# Nanobody variants against cytochrome c6

The target is cytochrome c6 from an unclassified Moorena.

Target sequence: MDPAALAKSAQVFAGNCASCHAGGKNLINAQKTLKKDALEKYGMYSKDKIVYQITNGKPPMPAFKGRLKPDVITALADYVLYQADNGWQ

Starting nanobody, numbered sequentially along the chain: QVQLVESGGGLVQAGGSLRLSCAASGYIYSAFLVGWFRQAPGKEREGVAAMQVSDGYILYADSVKGRFTISRDKGKNTVYLQMDSLKPEDTATYYCAAFEFSDDYSIEVHWGQGTQVTVSS

Structure prediction before any mutation:
Amino acid sequence: MDPAALAKSAQVFAGNCASCHAGGKNLINAQKTLKKDALEKYGMYSKDKIVYQITNGKPPMPAFKGRLKPDVITALADYVLYQADNGWQ
Amino acid sequence: QVQLVESGGGLVQAGGSLRLSCAASGYIYSAFLVGWFRQAPGKEREGVAAMQVSDGYILYADSVKGRFTISRDKGKNTVYLQMDSLKPEDTATYYCAAFEFSDDYSIEVHWGQGTQVTVSS
Repeated sequence: MDPAALAKSAQVFAGNCASCHAGGKNLINAQKTLKKDALEKYGMYSKDKIVYQITNGKPPMPAFKGRLKPDVITALADYVLYQADNGWQ
Repeated sequence: QVQLVESGGGLVQAGGSLRLSCAASGYIYSAFLVGWFRQAPGKEREGVAAMQVSDGYILYADSVKGRFTISRDKGKNTVYLQMDSLKPEDTATYYCAAFEFSDDYSIEVHWGQGTQVTVSS
């Protein structure tokens, strides 16, 4: 992942996702984390599926369509996968 | 600014019931999610029950399903948590929270101060 894109995606994640997903956790549904093992367990270790869920939401997670541009959503999905592969450091 | 105030906590014996209330000091028009969270000493804060404001979708933590019920009062800024069949493991500080979108592509969370629930064996 490009270093500049990583830094930007970290800022977007901090503003839009970290309220529930700080450190790759899930405040609302503690078992469905963004950690690699949870993503694999729940069939979410896929860029396309992460893009879809950020775009459309999945109750209680809101949809970000119309709030974040599609290229930003794609970069967030890449960021989540990058962090999951690296243990959310 | 919106303030959330929890009430209804206390000491109860295992198997007992409590009803928590969360009153907002203003009307939350832009919240998309409201819910109840808890934190026991030495543990991370975790979701107990959450309600999506737009359609009333409800998610419960597995540990409380069938025992706890989230609800809200129509026409009021009040959210409730009915807690039945309480267990010592439910002992925690309980918080309500409201999640809002802000205009600058961020999410703002409003937390209450918490109410203590203690379940004795």

All structures and binding changes are computed predictions, not laboratory measurements.

## 1. Y105D

Binder Y105, in CDR3, lies against target R67 and forms a backbone hydrogen bond with N16. Against the target, the Y105D variant is predicted to outperform the starting design and becomes the running best. D105 loses the hydrogen bond but forms a salt bridge with R67, so charge pairing probably explains the gain.

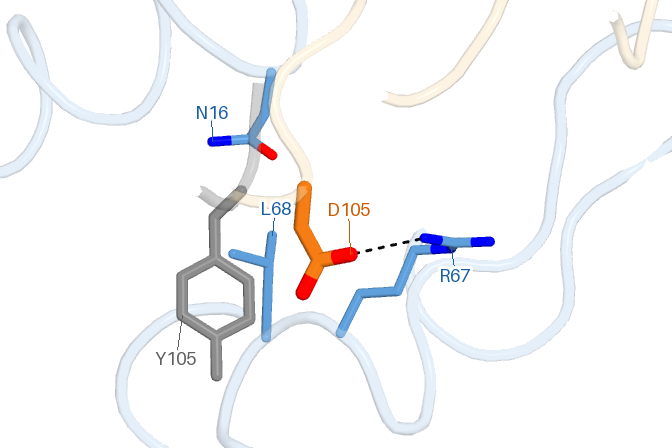
Y105D beside target N16, R67 and L68, with the old side chain gray, the new one orange and the target blue. Each close-up shows one of several predicted models, with close polar atoms joined by dashes; the description keeps to bonds found in a majority of the models.

## 2. S106R and I107V

In CDR3, S106 touches target G15, while I107 contacts F64 and bonds to G15 backbone to backbone. What S106R and I107V do is boost predicted binding, and both are kept. The earlier contacts persist and V107 adds N16. The shorter side chain may fit more closely, but neither mutation is tested alone.

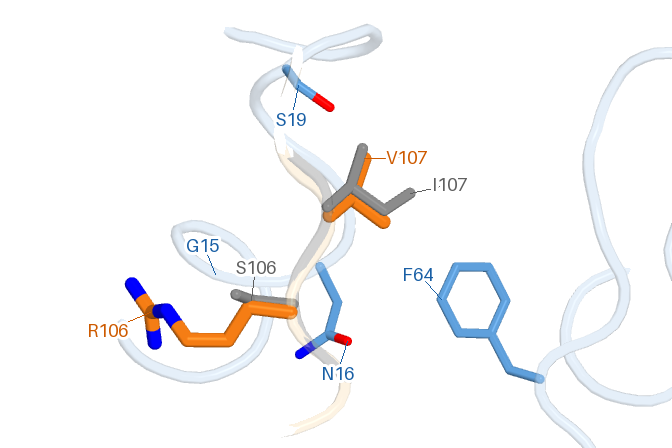
S106R and I107V near target G15, N16, S19 and F64.

## 3. F99R

CDR3 residue F99 rests against target C20, L27 and I28. Per the model, F99R probably lowers affinity sharply, so it is discarded. R99 hydrogen-bonds to the S19 backbone but leaves L27 and I28, and binder V107 loses target F64. A charged group likely suits this nonpolar patch poorly.

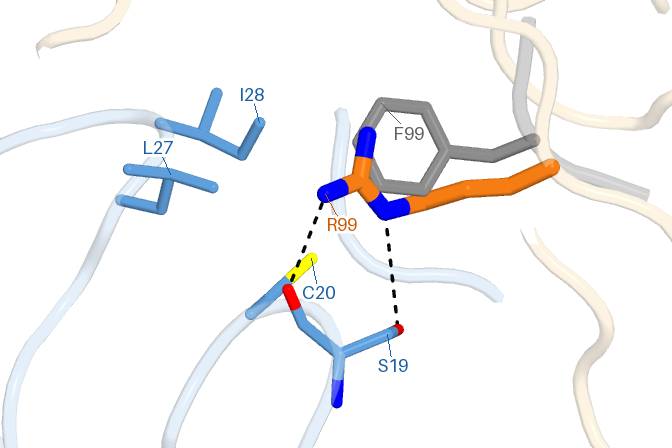
F99R among target S19, C20, L27 and I28.

## 4. I28T, Q52T and V109A

The binder's I28 (CDR1) has no steady contact, Q52 (CDR2) touches target P59, and V109 (CDR3) grazes target S19. With these three mutations, predicted binding appears enhanced, and all are carried forward. T52 contacts P60 instead, while the other two positions remain marginal. Binder F99 and V107 gain contacts with S19, though D105 packs less against R67. The gain may reflect a slight reseating of the loops.

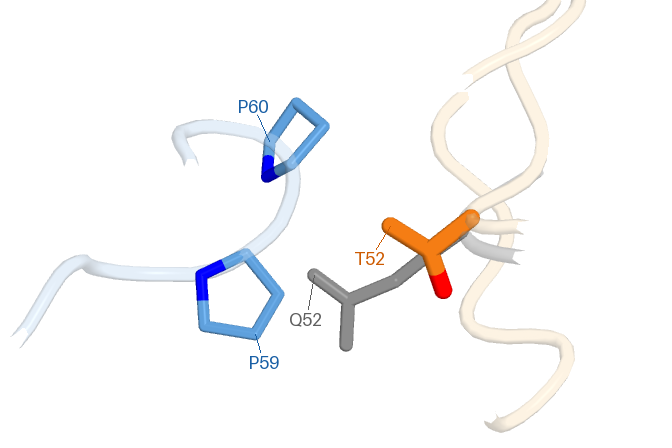
Q52T beside target P59 and P60.

## 5. A31V, G56D, E100A and F101W

Binder A31 (CDR1), G56 (CDR2) and E100 (CDR3) make no lasting contact, whereas F101 (CDR3) meets target P62, F64 and R67. This variant is predicted to perform better than the running best and replaces it. W101 keeps the same partners, and D105 regains its N16 hydrogen bond and R67 packing. The larger ring may cover this patch better, although the three noncontacting mutations could also contribute.

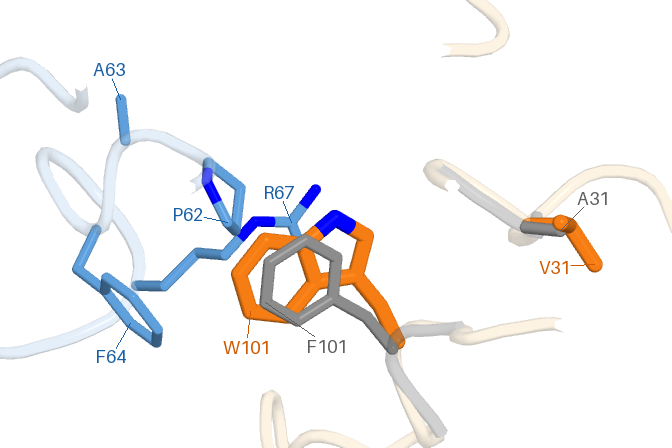
F101W and A31V, with target P62, A63, F64 and R67.

## 6. L59Q, V107S and A109S

Binder L59, in CDR2, contacts target I28, N29 and P60. V107 touches N16 and F64 and hydrogen-bonds to G15 and S19, while A109 skims S19. Together, the mutations greatly reduce predicted binding and are dropped. Q59 hardly reaches the target, S109 remains peripheral, and S107 adds hydrogen bonding but loses F64. Polar contacts seem not to compensate for the lost nonpolar packing.

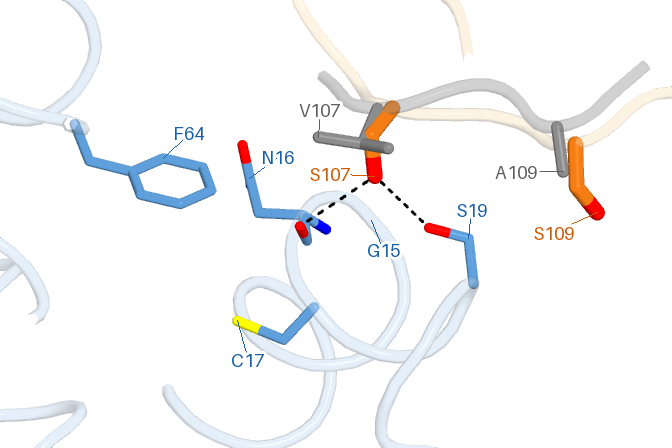
V107S and A109S near target G15, N16, C17, S19 and F64.

## 7. F32L, L33T, T52V and V107P

In CDR1, F32 contacts target P62, and L33 contacts I28 and P60. Binder T52 also meets P60, and V107 bonds to the G15 backbone. Per the model, this combination probably lowers affinity severely, and it is rejected. No reliable pose emerges, so the new contacts are unknown. Proline lacks a backbone NH and could disrupt the G15 bond, but any of the mutations may be responsible.

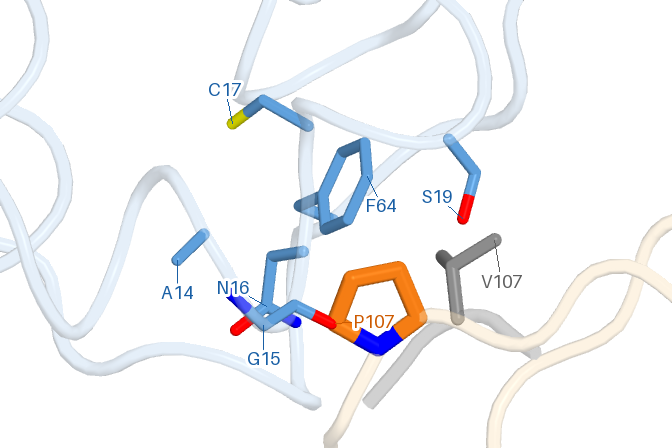
V107P, laid onto the earlier design's pose, with target A14, G15, N16, C17, S19 and F64.

## 8. L59E and V107F

Binder L59 spans target I28, N29 and P60, and V107 sits against G15, N16, S19 and F64. In the presence of L59E and V107F, modelled binding appears greatly diminished, and neither is kept. E59 has only a hydrogen bond to N29, and F107 touches only S19. Binder D105 and R106 also lose contacts, suggesting that the bulky ring displaces this stretch of CDR3.

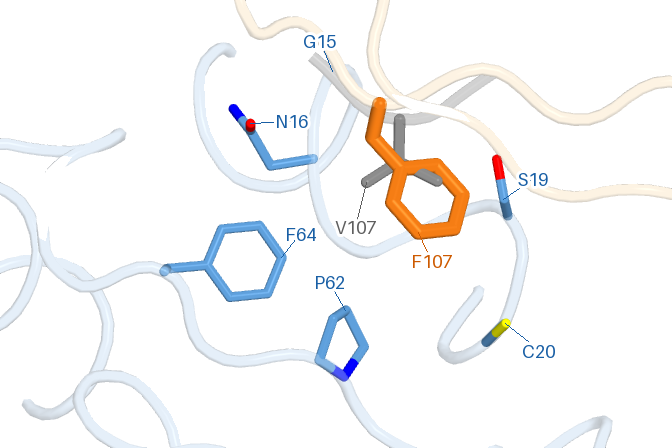
V107F with target G15, N16, S19, C20, P62 and F64.

## 9. F32L and A109M

Binder F32 lies on target P62, and A109 is barely within reach of S19. This variant is predicted to perform far worse than the running best, which stands. L32 retains P62 and M109 packs against S19, but the backbone bond between framework G47 and target L27 disappears, as do the L59 contact with P60 and the D105 bond to N16. These scattered losses suggest a shifted pose.

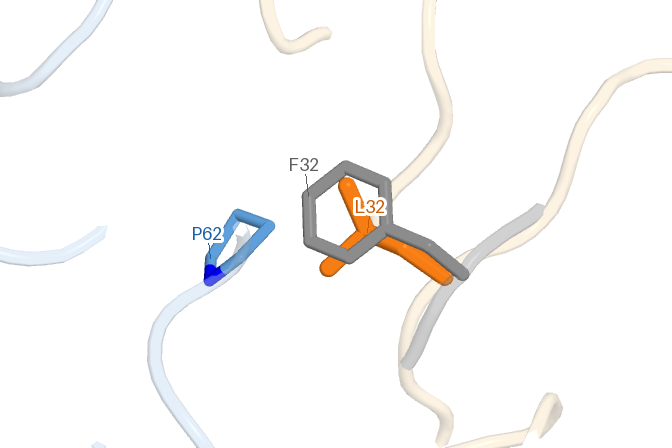
F32L beside target P62.

## 10. F32I, L33M and R106S

Binder F32 touches target P62, L33 touches I28 and P60, and R106 touches G15. The three mutations cut predicted binding sharply and are set aside. Each new residue keeps its predecessor's partners, although binder D105 and V107 lose contacts with N16. The contacts explain little of so large a drop.

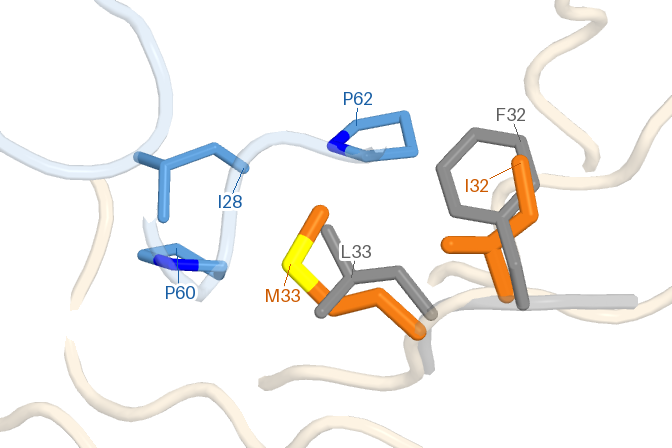
L33M and F32I near target I28, P60 and P62.

## 11. T52K and Y57E

In CDR2, T52 and Y57 rest on target P60 and P59, respectively. Per the model, T52K with Y57E probably lowers affinity greatly, so the running best is unchanged. E57 still meets P59, but K52 only brushes it, and binder L59 loses target I28. The prolines offer no charged partner, which likely disfavors these replacements.

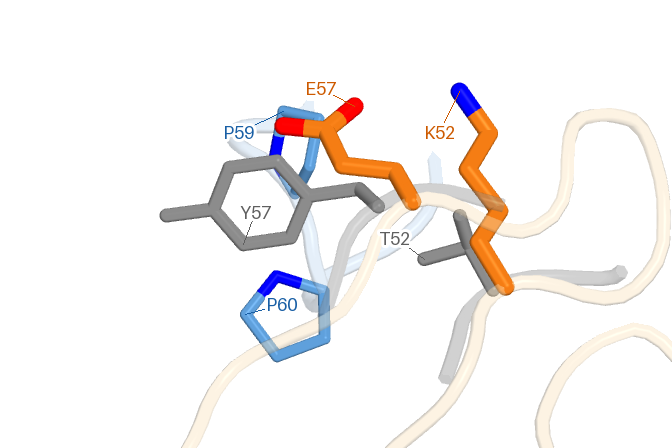
Y57E and T52K beside target P59 and P60.

## 12. F99Y, R106L and V107L

Binder F99 contacts target S19, C20 and I28, R106 contacts G15, and V107 engages G15, N16, S19 and F64. With these mutations, predicted binding appears much weaker, and none is retained. Y99 and L106 keep their partners, but L107 loses F64 and the S19 bond, and D105 loses its N16 bond and R67 packing. Leucine's different branching may unsettle the loop, though its effect is not isolated.

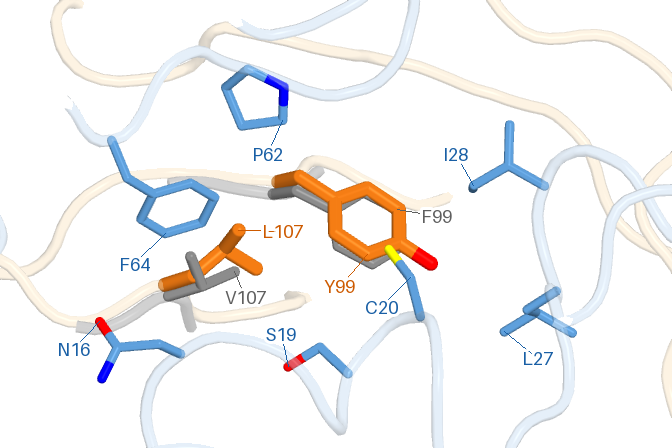
V107L and F99Y with target N16, S19, C20, L27, I28, P62 and F64.

## 13. V34M, W101F and D105G

Binder V34 (CDR1) has no steady contact, W101 covers target P62, F64 and R67, and D105 engages N16 and R67. This variant is predicted to perform worse than the running best and is discarded. M34 stays out of contact and F101 keeps the same partners, but G105 merely grazes N16, and binder G47 loses its bond to L27. The missing R67 salt bridge plausibly contributes, consistent with variant 1.

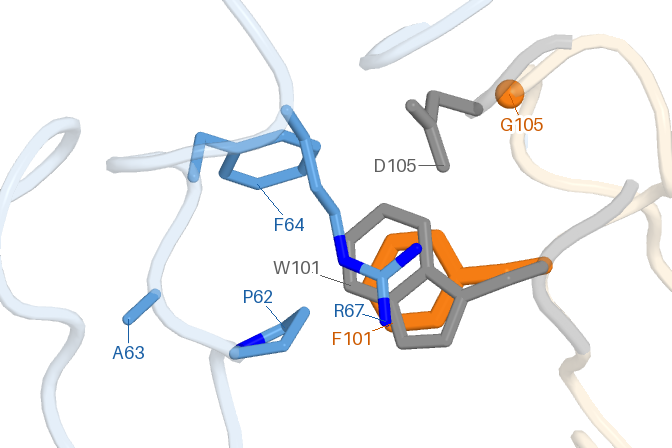
W101F and D105G near target P62, A63, F64 and R67.

## 14. T52S

Binder T52 sits against target P60. T52S leaves predicted binding essentially as it was, so threonine stays. S52 only skims P59 and P60, and binder V107 loses its S19 bond. Threonine's methyl group apparently contributes little.

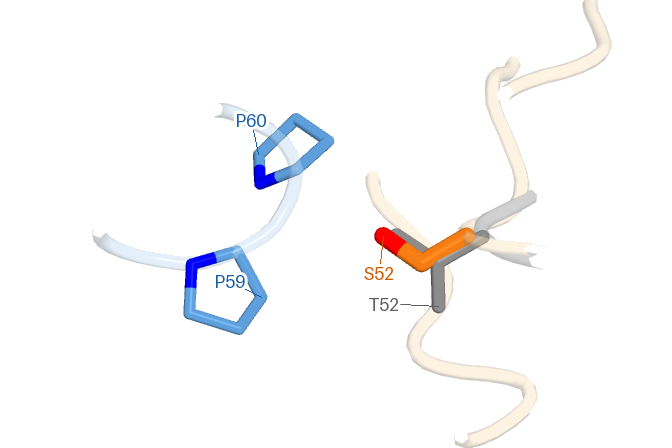
T52S beside target P59 and P60.

## 15. Y57L

Binder Y57 lies against target P59. Per the model, Y57L probably lowers affinity sharply, and it is not adopted. L57 still touches P59, so the contacts alone do not explain the loss. Aromatic rings often stack well on proline, and leucine may be unable to reproduce that fit.

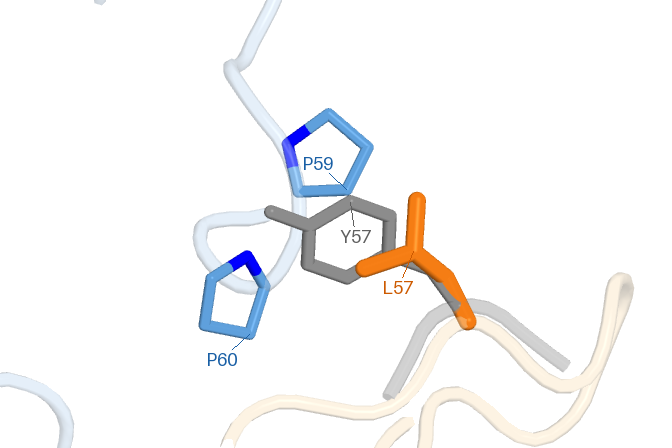
Y57L beside target P59 and P60.

## 16. L33I, T52L, Y57F and V107T

Binder L33 contacts target I28 and P60, T52 contacts P60, Y57 contacts P59, and V107 engages G15, N16, S19 and F64. With all four mutations, modelled binding appears strongly diminished, and the variant is dropped. L52 and F57 each touch both prolines and T107 adds hydrogen bonds, while I33 loses I28 and D105 loses packing on R67. The cause is unclear, but added contacts do not ensure a better prediction.

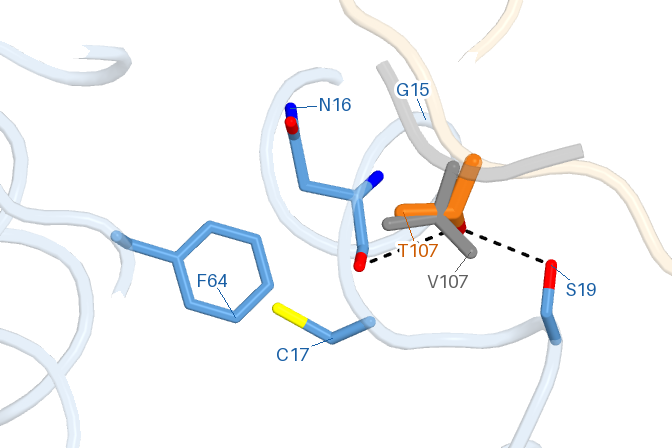
V107T with target G15, N16, C17, S19 and F64.

## Final design

Variant 5 is the best overall, with a confidently modelled interface and predicted binding far better than at the start. It carries I28T, A31V, Q52T, G56D, E100A, F101W, Y105D, S106R, I107V and V109A.

Final sequence: QVQLVESGGGLVQAGGSLRLSCAASGYTYSVFLVGWFRQAPGKEREGVAAMTVSDDYILYADSVKGRFTISRDKGKNTVYLQMDSLKPEDTATYYCAAFAWSDDDRVEAHWGQGTQVTVSS

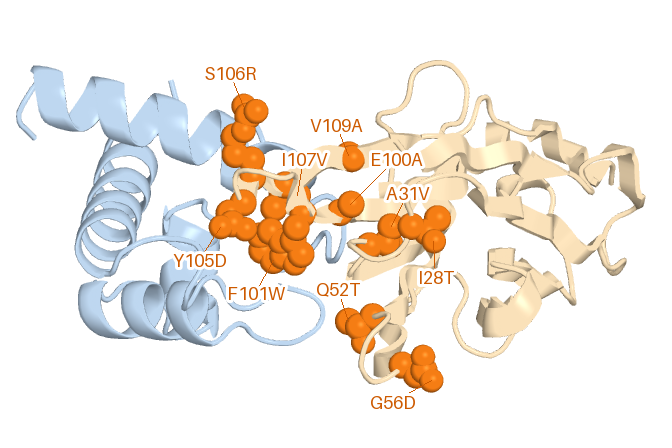
The final complex, with the target pale blue, the binder pale orange and the changed side chains as orange spheres.

## What the target wants

The predictions favor aromatic binder residues on the target's loops and the adjoining helix: Y57 on P59, F99 on S19, C20 and I28, and W101 on P62, F64 and R67. They also favor an acidic residue at binder position 105 to pair with target R67. A small, nonpolar valine at 107 appears to suit F64 while preserving the backbone bond to G15, and position 52 accepts threonine or serine.

Binder F32, L33 and L59 supply further nonpolar packing, and every variant replacing them is predicted to bind far worse, though always alongside other mutations. The untested framework residues F37, G47 and W111 meet target L27, and E44 pairs with K25.

The clearest choices to avoid are arginine at 99 and leucine at 57. Less directly, the predictions disfavor polar residues at 59, charges facing the target's prolines, and bulky, polar or proline replacements at 107.